The binder covered a patch of strands and loops on a probable branched-chain-amino-acid aminotransferase from Pseudomonadota, a surface mixing hydrophobic side chains, polar groups and exposed backbone. All structures and binding outcomes described here were computed, not measured.

Target sequence: MSKHAAEAKGCSDSLMLDYRGYVAEATGANIFFVKDNKVHTPKPDCFLNGITRQTVIGILEKAGVEVIERHIELSELEVFEQCWLTGTAAEVTPVGQIDRFNFEVGELAKEVADKYEKEVRS

Starting 94-residue minibinder, the initial lead: SQEEQIERIVEEPRTNIRSLIKKGKLTGMIYIIVLSPKDMDLDLLVKRLKKMLKEVMPVTFLPDEPEEPDSRSFRAQDKNGNILIFQIFKLPHQ

Folding the sequences together gives this model.
């Protein structure tokens, strides 16, 4: 998304949070959170819906994992168990920490990363 | 003061990284995401984060990436090839 287009919509081009205070993306990467075997990821209304993000959602759905695309507030990160980023360079890479919130480097993130690597290599 | 804010911001990843090391979970590539006040000197914050990381573990810093107005990024590699990826973002409003 160009800088001018984001500014016109009230979105910033340099965000972990959007103009409303919802979690958006890291630079060049979309973000995913895990709670109670469900995956939560921000709606892509202020940032790029990346191709890696779409591929990972497909992998999760094929595996029977519920994916919830919704607005996520920063304070909610306290309850999430795992977190990972998706992007062309990052592929699927776990996040150990955001601000004061810590995440386990867990099995689901590893499984998704493994399945992604196999899918893009074939 | 900015120094007090920096110290609080740096202390969070210091504690978490020590925990990851103790638990043997610092393997492969891991993101550490830092949120910064809008008016923070990001170059100073990066300098303090790098200093903190050297105090916690032996690392080699990989080549710098292009700077952005409201974010910074750096990577550090341990002797086993594991990579910590720091991304620092300014909050959009304070």
């Amino acid at each position: 998304m160009s800088k001018h287009a984001a500014e016109a919509k009230g979105c910033s081009d340099s965000l972990m949070l959007d103009y409303r205070g919802y979690v958006a993306e890291a630079t060049g990467a979309n973000i995913f959170f895990v709670k109670d075997n469900k995956v939560h990821t921000p709606k892509p209304d202020c940032f790029l819906n990346g191709i890696t993000r779409q591929t990972v959602i497909g992998i999760l759905e094929k595996a029977g994992v519920e994916v919830i695309e919704r607005h996520i507030e920063l304070s909610e990160l306290e309850v999430f168990e795992q977190c990972w980023l998706t992007g062309t360079a990052a592929e699927v890479t776990p996040v150990g920490q955001i601000d004061r919130f810590n995440f386990e480097v867990g099995e689901l993130a590893k499984e998704v990363a493994d399945k992604y690597e196999k899918e893009v290599r074939s | 003061s900015q120094e007090e804010q920096i110290e609080r911001i740096v202390e969070e990843p210091r504690t978490n990284i020590r925990s990851l090391i103790k638990k043997g979970k610092l393997t492969g590539m891991i993101y550490i995401i830092v949120l910064s006040p809008k008016d923070m000197d990001l170059d100073l914050l990066v300098k303090r984060l790098k200093k903190m990381l050297k105090e916690v573990m032996p690392v080699t810093f990989l080549p710098d990436e292009p700077e952005e107005p409201d974010s910074r990024s750096f990577r550090a590699q341990d002797k086993n090839g594991n990579i910590l990826i720091f991304q620092i973002f300014k909050l959009p409003h304070q």

The binder's first strand paired with the target backbone between Pro94 and Asp99. Its first helix lay against target Gly96 to Asn102, while its third strand and the following loop met target Leu15 to Leu17, Ala26 and Thr27. Every substitution was made in the binder, on the current lead.

## Asp70Asn

Loop residue Asp70 only grazed target Ser14. The mutant's predicted grip was tighter than before, and it became the current lead. Asn70 made no steady contact, but binder Gln87 gained a hydrogen bond to the backbone of target Thr27, so the benefit may have been indirect.

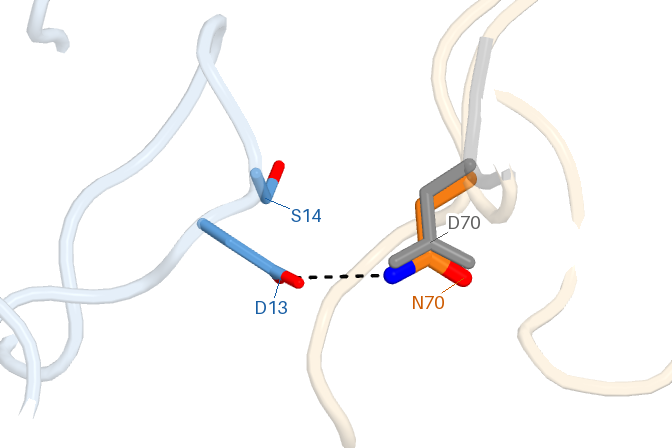
Asp70Asn near target Asp13 and Ser14, with the old side chain gray, the new one orange and target residues blue. Throughout, dashed lines are the polar contacts of just the one model drawn; only those that persist from model to model count as bonds in the text.

## Tyr31Lys, Phe89Asp and Pro92Leu

Tyr31, in the first strand, packed against target Leu85, Ala90, Thr93 and Val95. Third-strand Phe89 touched target Leu15, Met16, Ala26 and Thr27, and loop residue Pro92 rested on target Leu17. Together, the substitutions sharply decreased predicted affinity. Lys31 kept its backbone bonds but packed only on Leu85, Asp89 hydrogen-bonded to Thr27, and Leu92 left Leu17. Putting charges against largely hydrophobic surfaces probably hurt, though no substitution could be blamed alone.

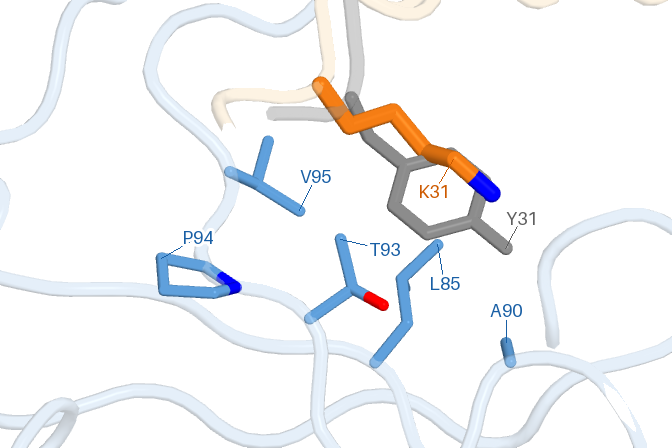
Tyr31Lys beside target Leu85, Ala90, Thr93 and Val95.

## Glu12Asp and Ile30Ala

Helix residue Glu12 leaned on target Arg100, and first-strand Ile30 brushed target Thr93 to Gly96 and Val105. The prediction was a large setback. Asp12 had no steady contact, Ala30 reached less surface, and binder Asn16 lost its hydrogen bonds to target Gly96 and Gln97. Shortening both side chains may have unsettled the helix.

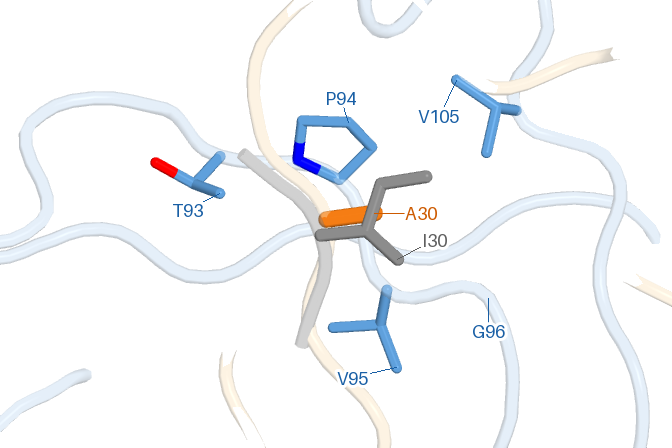
Ile30Ala near target Thr93, Pro94 and Val105.

## Met29Gln

Met29, in the first strand, lightly touched target Thr93 and Pro94. The modelled interaction lost strength against the current lead. Gln29 made the same faint contacts, which left the loss unexplained.

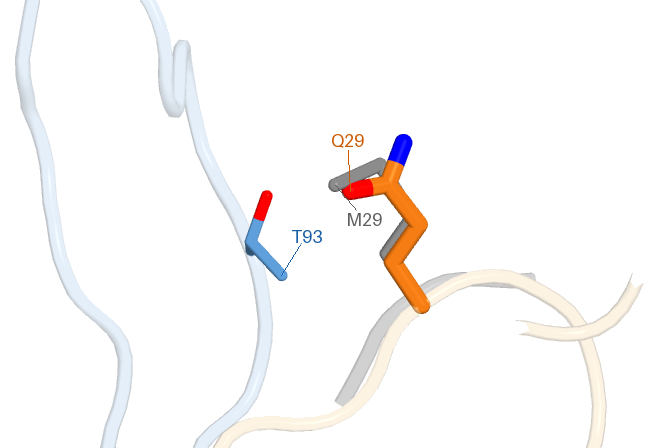
Met29Gln beside target Thr93.

## Leu20Tyr

Leu20, in the first helix, had no steady target contact. The mutant was predicted to hold on more loosely. Tyr20 nevertheless packed on target Gly96 and hydrogen-bonded to the backbones of Gly96 and Phe103. Those bonds may not have repaid the cost of accommodating a bulky ring and stripping water from its hydroxyl.

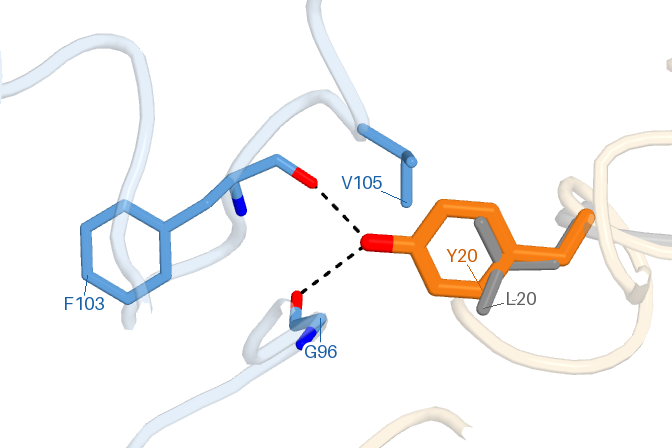
Leu20Tyr with target Gly96, Phe103 and Val105.

## Glu12Arg and Lys23Ile

In the helix, Glu12 packed on target Arg100 and Lys23 skimmed target Glu104. Computed affinity fell steeply. Arg12 formed a salt bridge with target Asp99, but Ile23 made no steady contact and binder Gln87 lost its bond to target Thr27. Removing a positive charge near Glu104 may have outweighed the new bridge.

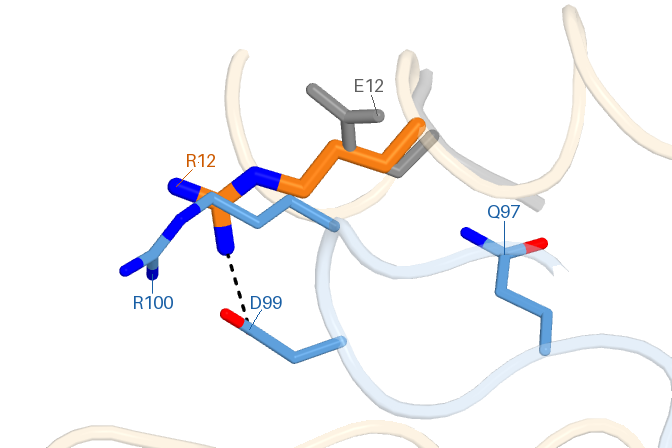
Glu12Arg with target Gln97, Asp99 and Arg100.

## Phe89Pro

Phe89 spread its ring over target Leu15, Met16, Ala26 and Thr27. This substitution was a major predicted setback. Pro89 kept only Met16, while binder Ile33 lost that same residue and binder Gln87 lost its Thr27 bond. Proline has a constrained backbone and no amide hydrogen, so it probably distorted the third strand.

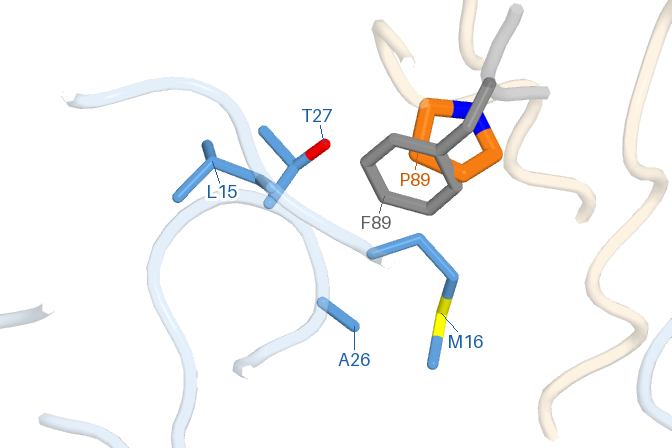
Phe89Pro against target Leu15, Met16, Ala26 and Thr27.

## Glu12Arg, Pro13Leu and Gln87Leu

Glu12 touched target Arg100, neighboring Pro13 grazed target Gln97, and third-strand Gln87 bonded to the backbone of target Thr27. The predicted interaction was far weaker than the current lead's. The mutant could not be placed reliably on the target, so its contacts were unknown. Leucine's side chain could not have supplied glutamine's hydrogen bond, one possible cause.

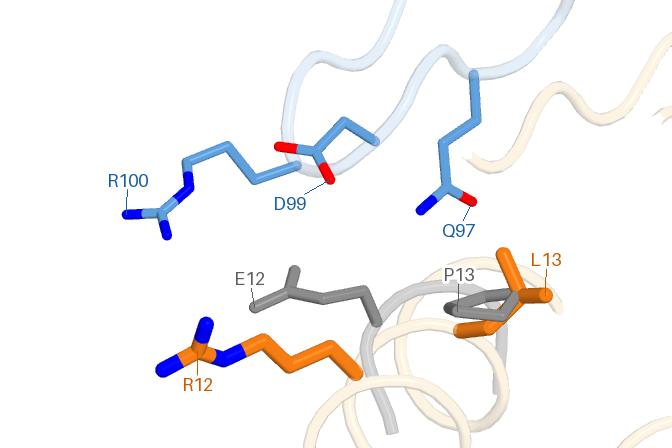
Glu12Arg and Pro13Leu, laid onto the earlier design's pose, near target Gln97, Asp99 and Arg100.

## Ile32Phe and Phe89Gly

First-strand Ile32 packed on target Gln97, and Phe89 covered target Leu15, Met16, Ala26 and Thr27. The predicted grip tightened, making this mutant the current lead. The binder shifted, Gly89 formed a backbone hydrogen bond to target Ser14, and Phe32 only brushed target Gly96 and Gln97. Binder Ile33 traded target Met16 for Ser14 and Thr27, and binder Ile30 settled on target Val105. Removing the ring at 89 may have allowed a better fit, but neither substitution was tested alone.

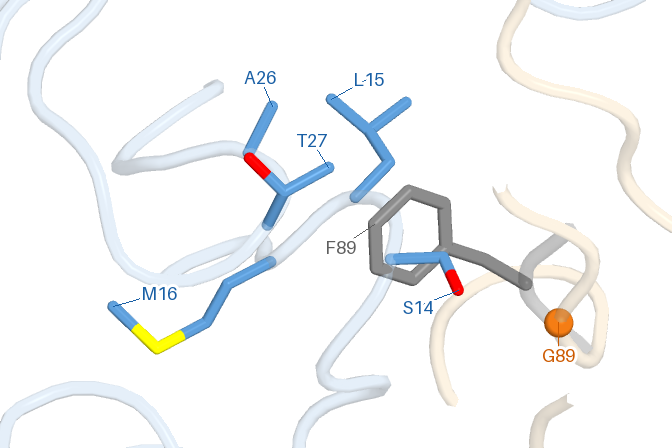
Phe89Gly with target Ser14, Leu15, Met16 and Thr27.

## Glu12Asp, Asn16Tyr and Pro92Ile

Glu12 rested on target Arg100, helix residue Asn16 hydrogen-bonded to target Gly96, Gln97 and Asn102, and Pro92 packed on target Leu17. Predicted affinity decreased greatly. All three replacements found contacts, but the binder moved. Tyr16 lacked the bonds to Gln97 and Asn102, and binder Lys23 lost a salt bridge with target Glu104. The large ring may have displaced the helix.

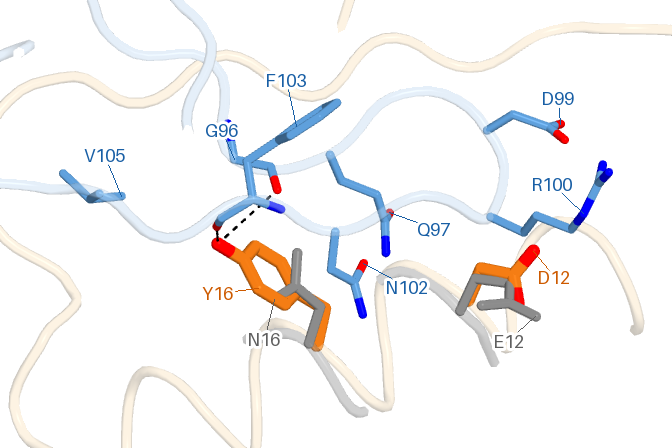
Asn16Tyr and Glu12Asp near target Gly96, Gln97, Arg100 and Asn102.

## Glu12Arg, Val34Ile and Ile88Val

Glu12 packed on target Arg100, first-strand Val34 had no steady contact, and third-strand Ile88 grazed target Ser14. The result was a predicted improvement, and all three were carried into the current lead. Arg12 kept the Arg100 contact and formed a salt bridge with target Asp99, while Ile34 and Val88 made only faint contacts. Charge pairing was a plausible contributor, although Arg12 had also appeared in two much poorer mutants and was never tested alone.

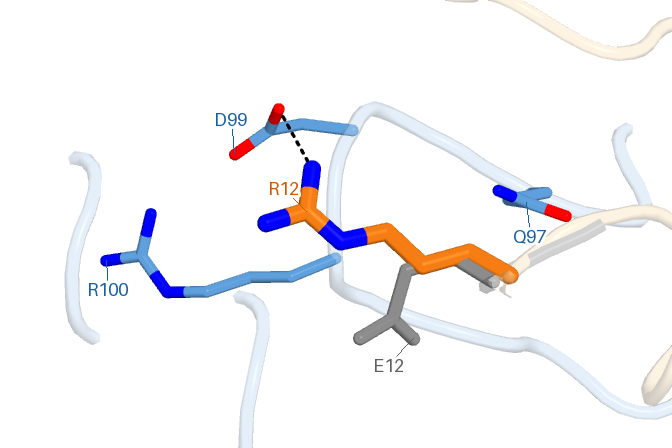
Glu12Arg beside target Asp99 and Arg100.

## Ile33Leu

Ile33, in the first strand, packed on target Ser14, Thr27 and Ile98, with backbone bonds to Gln97 and Asp99. The computed interaction weakened. Leu33 kept those bonds but lost Ser14. Isoleucine branches next to the backbone, a shape that suits strands and probably fitted this site better.

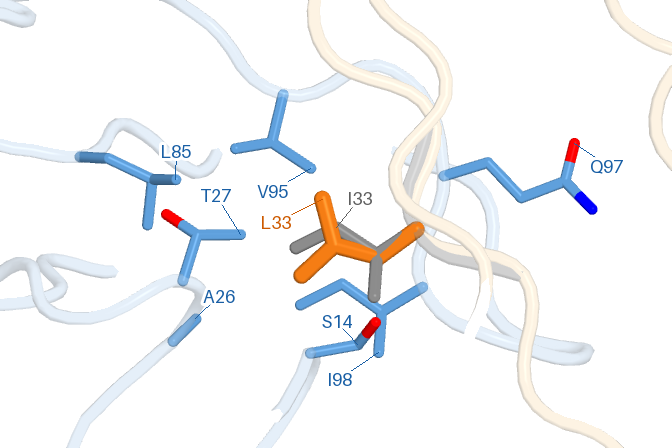
Ile33Leu among target Ser14, Thr27 and Ile98.

## Ile30Val and Tyr31Ser

Ile30 touched target Val105, and Tyr31 covered target Leu85, Thr93 and Val95. The mutant's modelled grip was looser. Val30 retained its contact, whereas Ser31 kept the backbone pairing but packed only on Val95. As with Lys31, losing the ring's broad coverage was a likely cost.

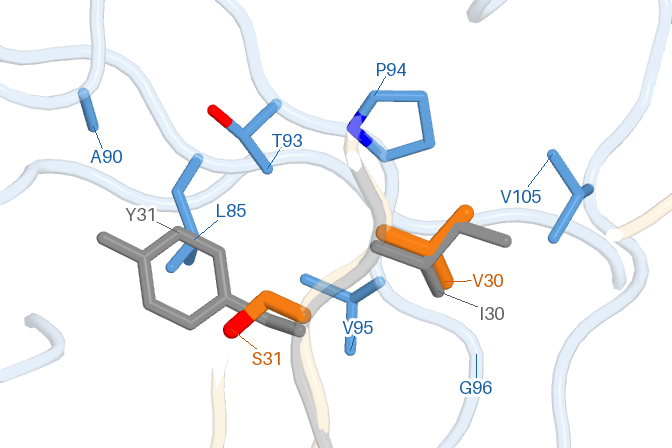
Tyr31Ser and Ile30Val with target Leu85, Thr93, Val95 and Val105.

## Ile34Arg, Gln87Leu and Leu91Phe

Ile34 brushed target Gln97, Gln87 bonded to target Ser14 and packed on Ser14 and Thr27, and loop residue Leu91 grazed target Asp99. Predicted affinity dropped sharply. The binder shifted, and although Phe91 reached target Leu17, Arg34 formed no salt bridge and Leu87 made only glancing contacts. Losing glutamine's polar anchor may have mattered, as in the earlier Gln87Leu mutant.

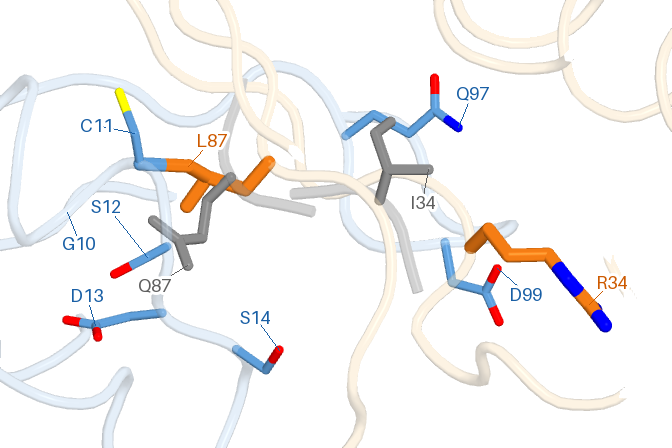
Gln87Leu and Ile34Arg near target Ser12, Ser14, Gln97 and Asp99.

## Leu35Arg

First-strand Leu35 packed on target Leu15 and Asp99. The prediction was a severe setback. Arg35 touched Asp99 without a salt bridge and lost Leu15, while binder Ile33 and Pro92 lost target Thr27 and Leu17, respectively. Despite the nearby acid, this position apparently needed hydrophobic packing.

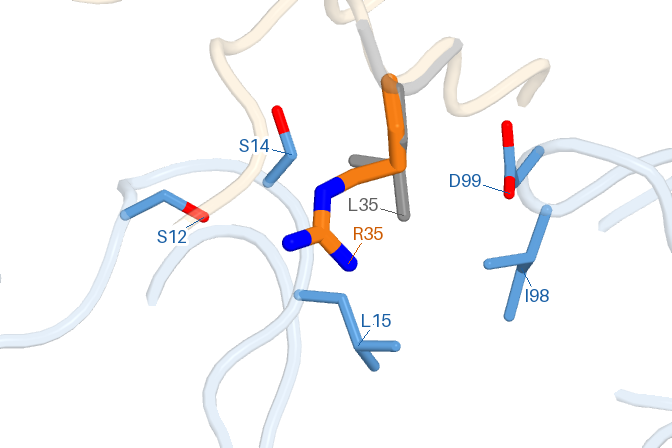
Leu35Arg with target Leu15, Ile98 and Asp99.

## Ile33His

Ile33 sat among target Ser14, Thr27 and Ile98. The modelled interaction lost much of its strength. His33 hydrogen-bonded to the backbone of target Leu15 but lost Thr27, and binder Arg12 lost its salt bridge. A flat, polar ring probably fitted even less well than leucine.

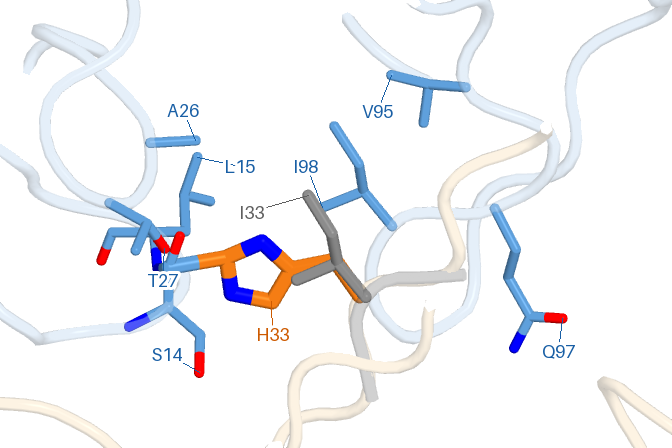
Ile33His among target Ser14, Leu15, Thr27 and Ile98.

## Glu68Val

Loop residue Glu68 skimmed target Gly10, Cys11 and Ser12. The predicted grip was about the same, and the current lead was kept. Val68 made no steady contact, suggesting that this edge contributed little.

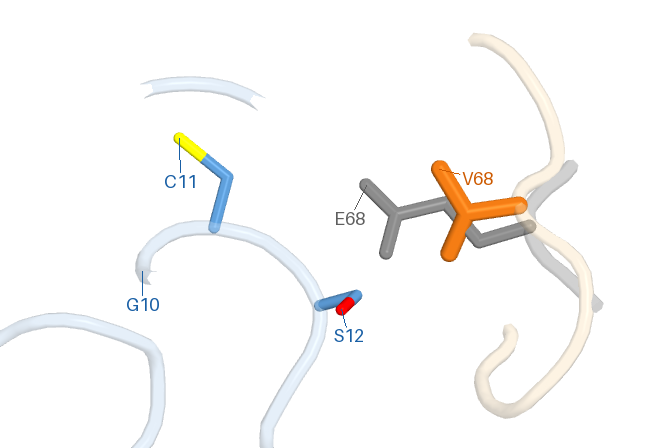
Glu68Val near target Gly10, Cys11 and Ser12.

## What the predictions favor

The best design carried Glu12Arg, Ile32Phe, Val34Ile, Asp70Asn, Ile88Val and Phe89Gly. It was predicted to bind far better than the start, through a confidently modelled interface.

Final sequence: SQEEQIERIVERPRTNIRSLIKKGKLTGMIYFIILSPKDMDLDLLVKRLKKMLKEVMPVTFLPDEPEEPNSRSFRAQDKNGNILIFQVGKLPHQ

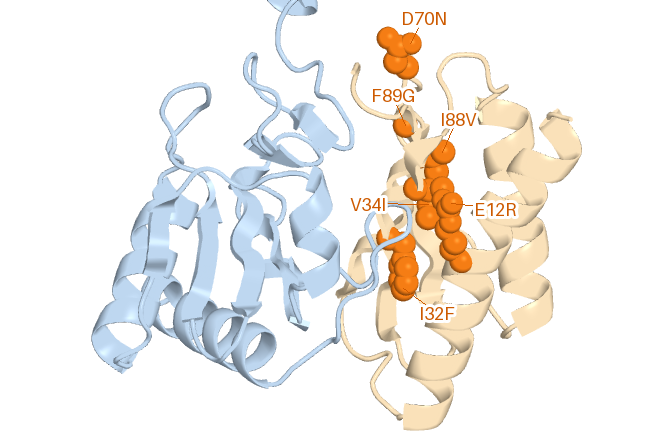
The final complex, with the target pale blue, the binder pale orange and side chains that differ from the start as orange spheres.

The predictions favored a strand paired with the target backbone from Pro94 to Asp99 and carrying well-fitted hydrophobic side chains. These were an aromatic at binder position 31 over target Leu85, Thr93 and Val95, isoleucine at 33 against target Thr27 and Ile98, and leucine at 35 against target Leu15. Binder Ile30 and Pro92 added packing on target Val105 and Leu17, respectively.

Around that core, the preferred design used binder Asn16 to bond to target Gly96 and Gln97, Gln87 and Gly89 to bond to target Ser14, and Arg12 to pair with target Asp99, though these preferences came from combined substitutions. The predictions argued against charged or polar replacements at binder positions 31, 33 and 35, proline at 89, tyrosine at 20 and glutamine at 29. New hydrogen bonds did not reliably help, particularly when existing packing was lost.